Biochemist: A protein surface that mixes charged side chains with exposed nonpolar ones poses an awkward problem: a binder has to cover the greasy parts without stranding a charge away from water. Here that surface belongs to a bacteriocin from Alphaproteobacteria, possibly a single domain of it, and the binder is an antibody Fv.

The target sequence is: MDHTDLPEDLAQALEETGAQAGWDGYSDELRADALAWIDAARTTTARSKRVDDVARFAGKGLPPTPFQ

The starting antibody is: VH: QVQLVQSGAEVKKPGSSVKVSCKASGGTFEDYIYSWVRQAPGQGLEYLGWILPAIGITKYNEKFKGRVTITADKSTSTAYMELSSLRSEDTAVYYCARIDYDYDTERWKEYWGQGTMVTVSS VL: DVVMTQSPLSLPVTLGQPASISCRSSQSLLGSDGSNFLYWFQQRPGQSPRRLIYKASNRDSGVPDRFSGSGSGTDFTLKISRVEAEDVGVYYCMQKIQLPYTFGQGTKLEIK

Predicted structure:
């Protein structure tokens, strides 16, 4: 998966937090699961929280919280 | 306040199935992993599997070879564990558990249900 | 499967004294992120298990600071600095480095 397939809000969050390398280091399966998790959010507030979780933990070299 | 409330005790015959429920309160139900663990009388703990309801992903202990099915119902905030083809050695207390992350304190906390006794006897 | 071996299996302790429980795994629990996927649980008589420690050394929220975890790789220790009456129960270690997640046999802590 390359950067051109990322949702704009996730791409921006990864750039702003410096977490792109952590995201790129995920397996293809984990990236797909994280994107599905973000996409399943029922509200914009829930989506924003999931995007922030992914960026935070990718920056630490860890999976997003549901996958830990 | 997070609570996991499990269904009541069950007595089952060998060869039948049991479905244990775990109703969660607190937080957004589908955003947490719900795990299932069992404990035979006088014995230690055995992990069964988990579900992330938001996307329906499950993982299982291969020991059970498809006898265990873990599901979730977002509309009722309830996770389920069904064990089929019951044997006497499946007699145990079955627990659900959930792990929460507190973003303010950056700490994890795990919550457990009260347990459900399943007795398999002929 | 990863085998988790605890010692001792029975631990009588005098109130107010320290207690130490060892857990050894059959393979390394060190993940690629540098953390150890080792967890400690307490089960008081008649109660559900309660997680005390995650990733070897971090206390779960609400766990008293008299509980501490240490170790890396294959050797881990849970310490209670001053045992209180409410600490009676069975303690388990568990690994999450690979499925199936597995527990140690348990260590029964009693007041002597």
């Amino acid at each position: 998966m390359d950067h051109t397939d990322l949702p704009e809000d996730l791409a921006q969050a990864l750039e702003e937090t410096g977490a792109q390398a952590g995201w790129d280091g995920y397996s293809d399966e984990l990236r797909a699961d994280a994107l599905a998790w973000i996409d399943a959010a029922r509200t914009t507030t829930a989506r924003s929280k999931r995007v922030d979780d992914v960026a935070r933990f990718a920056g630490k070299g860890l999976p997003p919280t549901p996958f830990q | 306040q997070v609570q996991l409330v499990q269904s009541g005790a069950e007595v089952k015959k060998p060869g039948s199935s049991v479905k244990v429920s775990c109703k969660a309160s607190g937080g957004t139900f589908e955003d947490y992993i719900y795990s299932w663990v069992r404990q035979a009388p006088g014995q230690g703990l055995e992990y069964l599997g988990w579900i992330l309801p938001a996307i329906g992903i499950t993982k299982y202990n291969e020991k059970f070879k498809g006898r265990v099915t873990i599901t979730a119902d977002k509309s009722t905030s309830t996770a389920y564990m069904e064990l089929s083809s019951l044997r006497s050695e499946d007699t145990a207390v079955y627990y659900c558990a959930r792990i929460d992350y507190d973003y303010d304190t950056e700490r994890w906390k795990e919550y457990w249900g009260q347990g459900t006794m399943v007795t398999v006897s002929s | 499967d990863v085998v988790m071996t605890q010692s001792p299996l029975s631990l009588p302790v005098t109130l107010g004294q320290p207690a130490s429980i060892s857990c050894r795994s059959s393979q390394s629990l060190l993940g690629s992120d540098g953390s150890n996927f080792l967890y400690w649980f307490q089960q008081r008589p008649g109660q559900s298990p309660r997680r005390l420690i995650y990733k070897a050394s971090n206390r779960d929220s609400g766990v008293p600071d008299r509980f501490s975890g240490s170790g890396s790789g294959t050797d881990f220790t849970l310490k209670i600095s001053r045992v209180e009456a409410e600490d009676v129960g069975v303690y388990y270690c568990m690994q999450k480095i690979q499925l199936p997640y597995t527990f140690g046999q348990g260590t029964k802590l009693e007041i002597k």

How should I read the comparisons?

Structural biologist: Every structure and change in binding described here is a computational prediction, not an experimental observation. Each candidate is made from the best design so far, the incumbent, and compared with it. HC and LC mark the antibody's heavy and light chains, and numbering runs sequentially along each chain.

Biochemist: What happens with HC Y103E, in CDR-H3?

Structural biologist: Predicted binding is weaker. HC Tyr103 hydrogen-bonds to target Asp53 and rests against both that residue and target Arg56. The glutamate candidate has no reliable pose, so I can only infer that an acid beside target Asp53 is repelled.

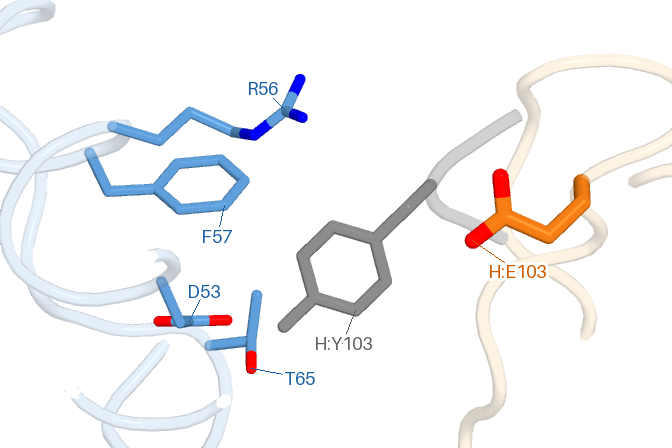
HC Y103E laid onto the incumbent's pose, with the old side chain in gray, the new one in orange, and target Asp53, Arg56, Phe57 and Thr65 in blue. Only one of the repeated predictions is pictured each time, with dashes for its possible hydrogen bonds; the discussion ignores those that don't recur across predictions.

Biochemist: And HC W108Y, in the same loop?

Structural biologist: That is expected to hurt. HC Trp108 lies against target Thr65 and Gln68, and with tyrosine the complex cannot be modelled with confidence. The smaller ring may cover too little of that surface.

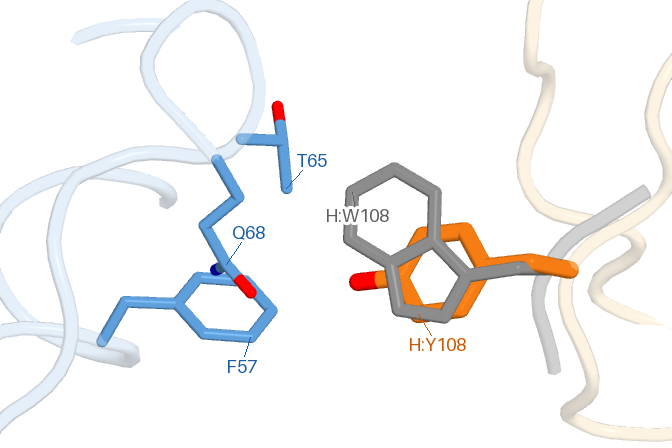
HC W108Y laid onto the incumbent's pose, near target Phe57, Thr65 and Gln68.

Biochemist: How does HC E30Y fare, in CDR-H1?

Structural biologist: Its predicted affinity is lower. HC Glu30 forms a salt bridge with Arg42, in a target loop. The candidate's placement is uncertain, but a neutral tyrosine cannot supply that charge pairing, which is the likely cost.

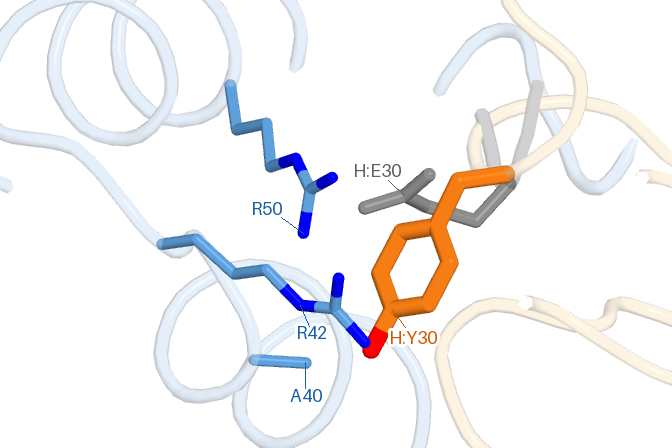
HC E30Y with target Ala40, Arg42 and Arg50.

Biochemist: What about HC I55W, in CDR-H2?

Structural biologist: It is predicted to be damaging. HC Ile55 nestles against target Asp33, Ala36, Trp37 and Phe67. No dependable pose emerges for tryptophan, and I suspect its indole is too bulky to fit against the helical surface there.

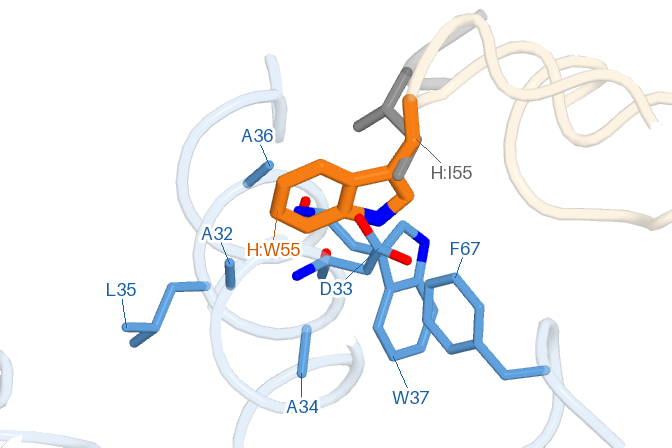
HC I55W laid onto the incumbent's pose, beside target Asp33, Ala36, Trp37 and Phe67.

Biochemist: Back in CDR-H3, what does HC W108H do?

Structural biologist: Predicted binding is weaker, and it is unclear whether histidine reaches target Thr65 and Gln68 at all. Since tyrosine also falls short, aromatic character alone seems insufficient. The breadth of tryptophan's fused rings probably matters.

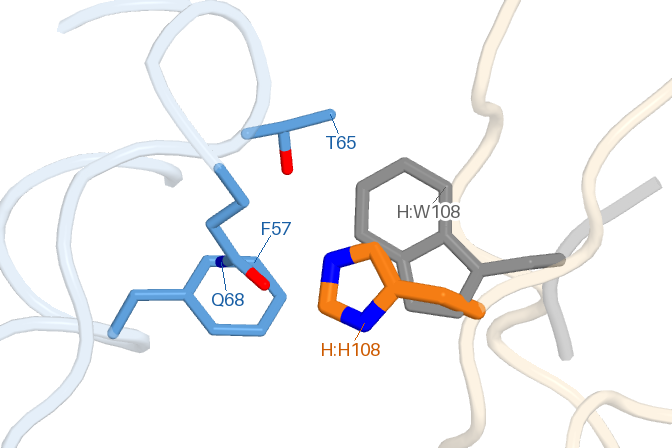
HC W108H with target Phe57, Thr65 and Gln68.

Biochemist: And HC Y101R, earlier in that loop?

Structural biologist: The edit is expected to hurt. HC Tyr101 leans on target Phe57 and Thr65, whereas the arginine candidate has no trustworthy placement. It plausibly gives up ring packing while bringing a positive charge near target Arg56 and Lys60.

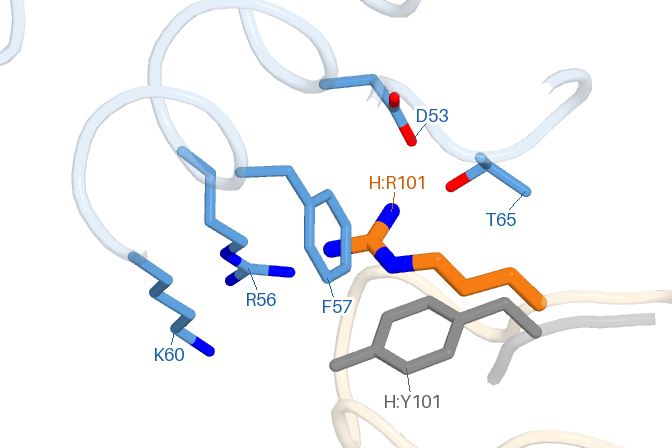
HC Y101R with target Arg56, Phe57, Lys60 and Thr65.

Biochemist: What comes of HC I55D?

Structural biologist: Predicted affinity is lower. Aspartate replaces a hydrocarbon that touches target Ala36, Trp37 and Phe67, next to the acidic target Asp33. Charge repulsion and the cost of stripping water from a carboxylate are reasonable suspects, though there is no firm pose to check them against.

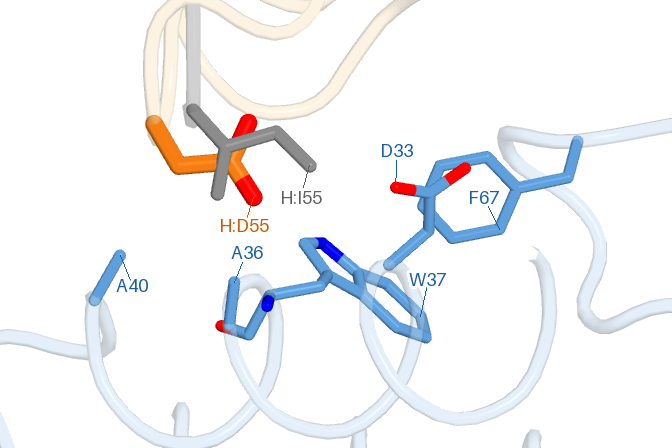
HC I55D with target Asp33, Ala36, Trp37 and Phe67.

Biochemist: How about HC E106G, in CDR-H3?

Structural biologist: That is predicted to be damaging. HC Glu106 makes a salt bridge with target Arg56, and glycine has no side chain to offer. It might also loosen the loop, but the bound arrangement is too uncertain to say.

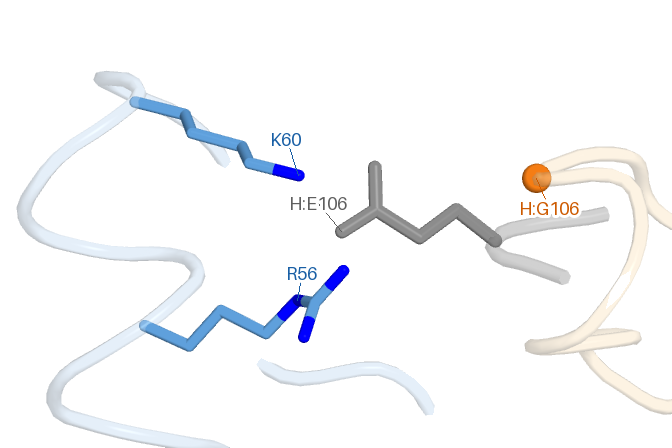
HC E106G with target Arg56 and Lys60.

Biochemist: And HC D31W, in CDR-H1?

Structural biologist: Predicted binding is weaker, so the starting design remains the incumbent. HC Asp31 pairs with target Arg50 and hydrogen-bonds to target Trp37. Tryptophan gives no convincing pose, presumably because it puts a large neutral ring where a compact acid meets a positive charge.

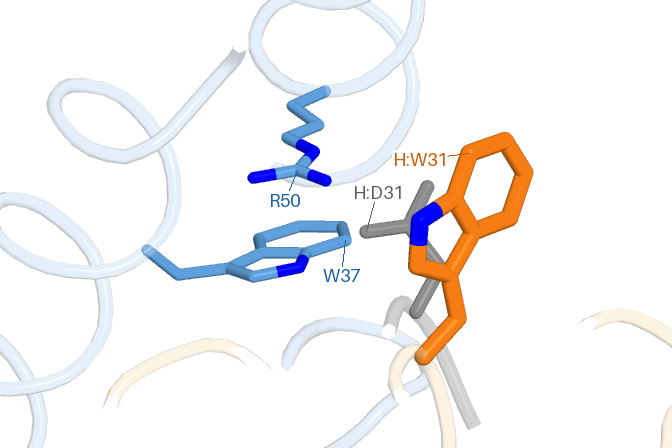
HC D31W with target Trp37 and Arg50.

Biochemist: On the light chain, what does LC G31L do in CDR-L1?

Structural biologist: Predicted binding is much stronger, and this candidate becomes the incumbent. Neither glycine nor leucine touches the target consistently here, so direct contact does not explain the result.

The changes lie elsewhere. HC Lys59 gains a salt bridge with target Glu29, LC Asp33 meets target Gly61, and LC Lys96 hydrogen-bonds to the backbone of target Gln68. Meanwhile HC Asp31 loses its hydrogen bond to target Trp37, HC Ile55 leaves target Phe67, and HC Tyr103 leaves target Arg56. Replacing a flexible glycine may restrict the loop and shift how the whole antibody sits.

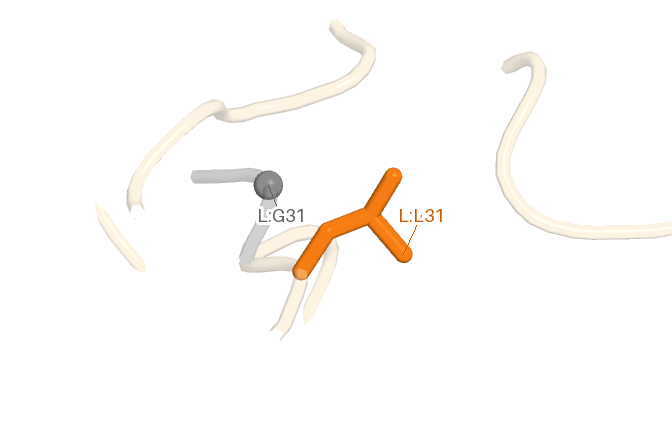
LC G31L, with no target residue close enough to be drawn.

Biochemist: What about its neighbor, with LC S32G?

Structural biologist: This is expected to help, and it is carried forward. The serine has no lasting target contact, while glycine grazes target Lys60, Gly61 and Leu62. LC Asp33 moves from target Gly61 to Lys60, where the main chains form a hydrogen bond, and LC Phe37 settles against target Leu62. Glycine is small and allows backbone angles that other residues resist, which may let the loop approach more closely.

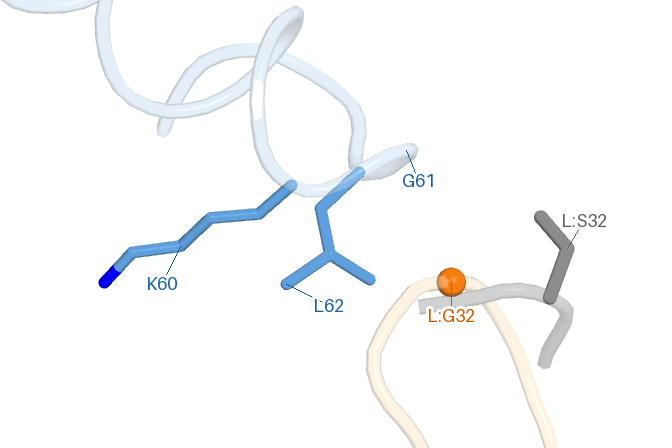
LC S32G, with the earlier binder laid onto the new pose, near target Lys60, Gly61 and Leu62.

Biochemist: How does the combination HC I55A/LC S35V fare?

Structural biologist: Predicted affinity is higher, and both edits join the incumbent. By now HC Ile55 touches target Ala36 and Trp37, and alanine keeps only Ala36. In CDR-L1, LC Ser35 merely brushes target Leu62, whereas valine packs against it, a natural match of hydrocarbons.

HC Ile57 also reaches target Phe67, and LC Gly32 gains a main-chain hydrogen bond with target Gly61, although HC Tyr101 loses target Phe57. Because the edits arrive together, neither can take the credit alone.

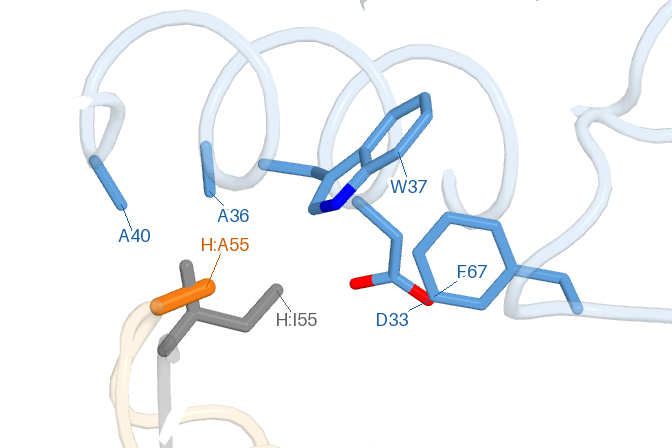
HC I55A with target Asp33, Ala36, Trp37 and Phe67.

Biochemist: What happens with LC L31N?

Structural biologist: It is predicted to be damaging, so leucine stays. In the incumbent, LC Leu31 now rests on target Leu62. Asparagine instead hydrogen-bonds to the backbone of target Gly61, and the heavy chain gains packing against target Phe57, Pro66 and Phe67.

However, LC Gly32 and LC Asp33 lose their main-chain hydrogen bonds to target Gly61 and Lys60, and HC Glu30 loses its salt bridge with target Arg42. The new hydrogen bond apparently comes at the expense of a more favorable overall arrangement.

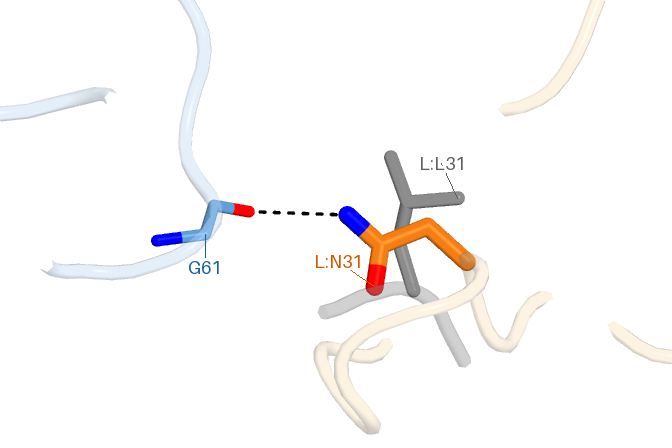
LC L31N, with the earlier binder laid onto the new pose, near target Gly61.

Biochemist: And LC G32S, which restores the serine?

Structural biologist: Predicted binding is weaker. Serine touches target Gly61 but lacks glycine's main-chain hydrogen bond to it, and the bond between LC Asp33 and target Lys60 goes too. That supports the idea that glycine lets the backbones meet, and it is retained.

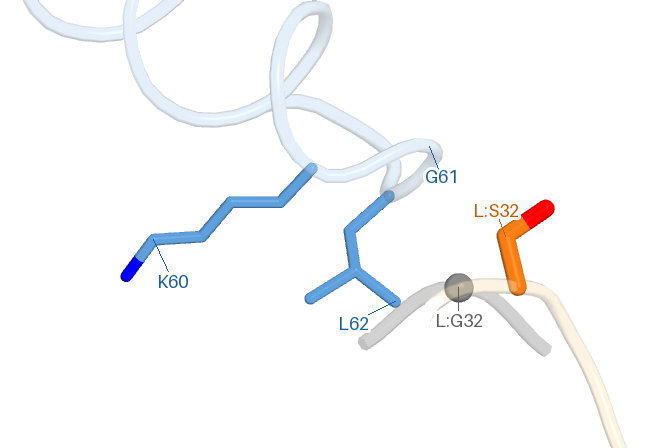
LC G32S with target Lys60, Gly61 and Leu62.

Biochemist: What does LC K55T do, in CDR-L2?

Structural biologist: It is expected to hurt. LC Lys55 hydrogen-bonds to target Gln68, while threonine makes no persistent contact. Its hydroxyl can form hydrogen bonds, but the side chain is probably too short to reach.

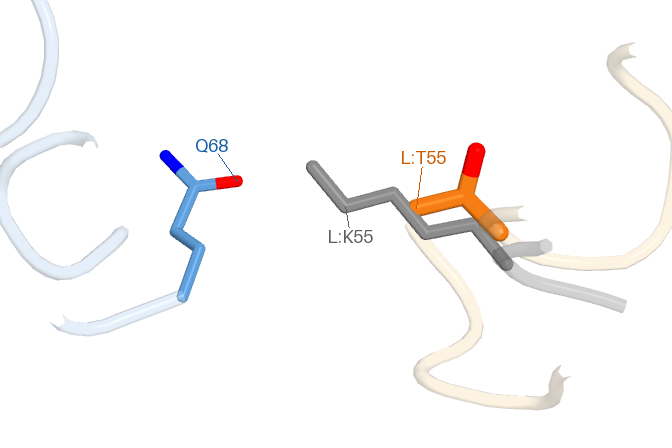
LC K55T with target Gln68.

Biochemist: How about HC E106D?

Structural biologist: That is predicted to be tolerated, with essentially no change, so the incumbent keeps glutamate. Aspartate preserves the salt bridge with target Arg56. Set beside the glycine result, this suggests that the negative charge matters more than the exact length.

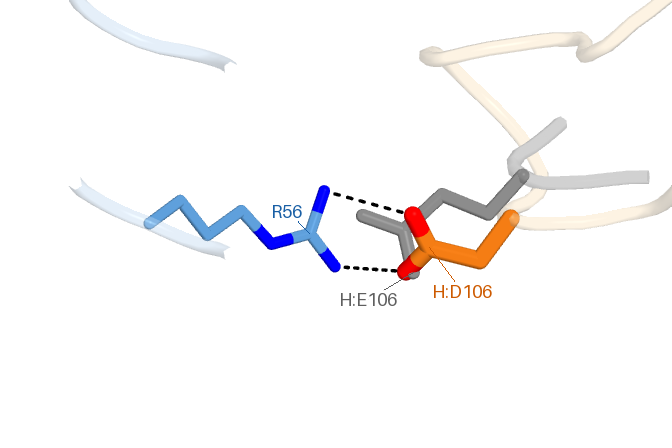
HC E106D with target Arg56.

Biochemist: And HC I33T, in CDR-H1?

Structural biologist: It is predicted to be advantageous, and the candidate becomes the incumbent. Isoleucine only skims target Pro66, whereas threonine hydrogen-bonds to that residue's backbone. Threonine keeps a branched shape and adds a hydroxyl, which probably suits the carbonyl there. HC Leu52 also gains contact with target Pro66, HC Ala55 shifts from target Ala36 to Trp37, and HC Tyr101 regains target Phe57, so neighboring packing may contribute.

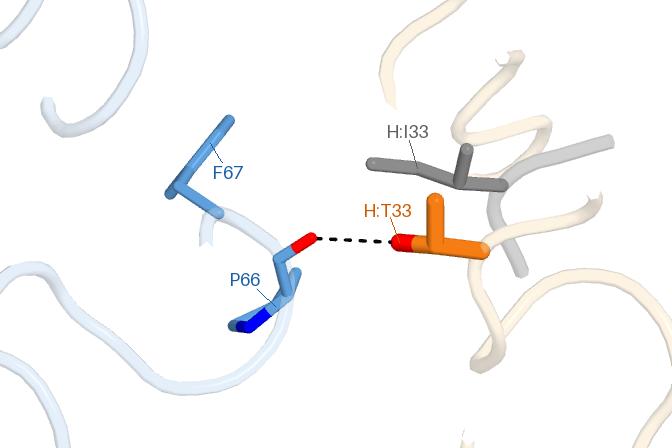
HC I33T with target Pro66 and Phe67.

Biochemist: What about HC Y103I?

Structural biologist: Predicted affinity is about the same, and tyrosine stays. HC Tyr103 now lies against target Lys49 and Asp53 and hydrogen-bonds to target Asp53 and Thr65. Isoleucine makes only glancing contact with target Arg56, so the contacts do not explain the tie. Perhaps tyrosine's hydrogen bonds do little more than replace those to water. It also suggests that the earlier glutamate suffers from its charge, although that comparison involves a different incumbent.

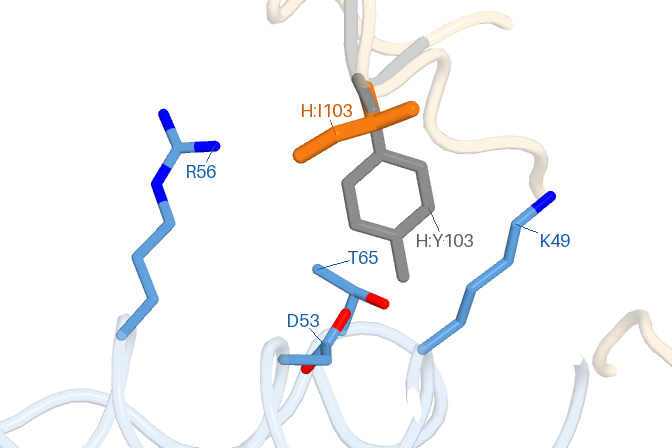
HC Y103I with target Lys49, Asp53, Arg56 and Thr65.

Biochemist: Which design ranks highest overall?

Structural biologist: The one carrying HC I33T/I55A and LC G31L/S32G/S35V. Its predicted binding is much stronger than that of the starting antibody, and its interface is modelled with confidence.

Its sequence is: VH: QVQLVQSGAEVKKPGSSVKVSCKASGGTFEDYTYSWVRQAPGQGLEYLGWILPAAGITKYNEKFKGRVTITADKSTSTAYMELSSLRSEDTAVYYCARIDYDYDTERWKEYWGQGTMVTVSS VL: DVVMTQSPLSLPVTLGQPASISCRSSQSLLLGDGVNFLYWFQQRPGQSPRRLIYKASNRDSGVPDRFSGSGSGTDFTLKISRVEAEDVGVYYCMQKIQLPYTFGQGTKLEIK

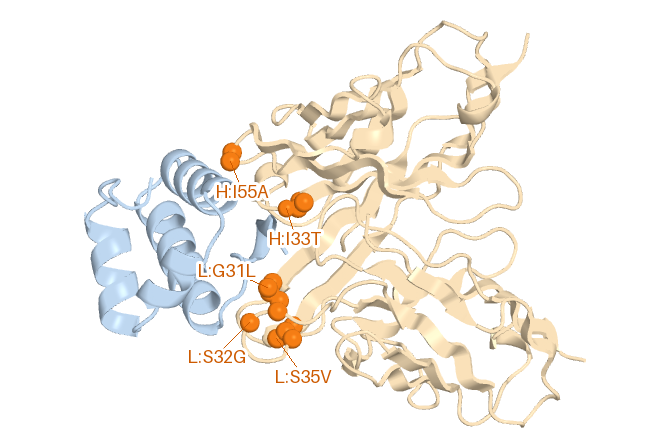
The whole final complex, with the target in pale blue, the binder in pale orange, and the side chains that differ from the start as orange spheres.

Biochemist: So what does this target want from a binder?

Structural biologist: The predictions favor acids facing its arginines: HC Glu30 for target Arg42, HC Asp31 for target Arg50, and glutamate or aspartate at HC 106 for target Arg56. They favor aromatic cover from HC Tyr101 over target Phe57 and Thr65, and from HC Trp108 over target Thr65 and Gln68.

Around target Trp37, Pro66 and Phe67, the preferred design offers nonpolar CDR-H2 side chains, including alanine at HC 55, while HC Thr33 supplies a hydroxyl to the target backbone. HC Lys59 pairs with target Glu29 and Asp33, and LC Lys55 and LC Lys96 reach target Gln68. In CDR-L1, LC Leu31, Val35 and Phe37 gather around target Leu62, and glycine at LC 32 appears to let the main chains hydrogen-bond.

The predictions argue against removing those acids, shrinking HC Trp108, shortening LC Lys55, or placing arginine at HC 101. They also disfavor tryptophan or aspartate at HC 55, glycine or asparagine at LC 31, and serine at LC 32. At HC 103 they accept either tyrosine or isoleucine, but disfavor glutamate beside target Asp53.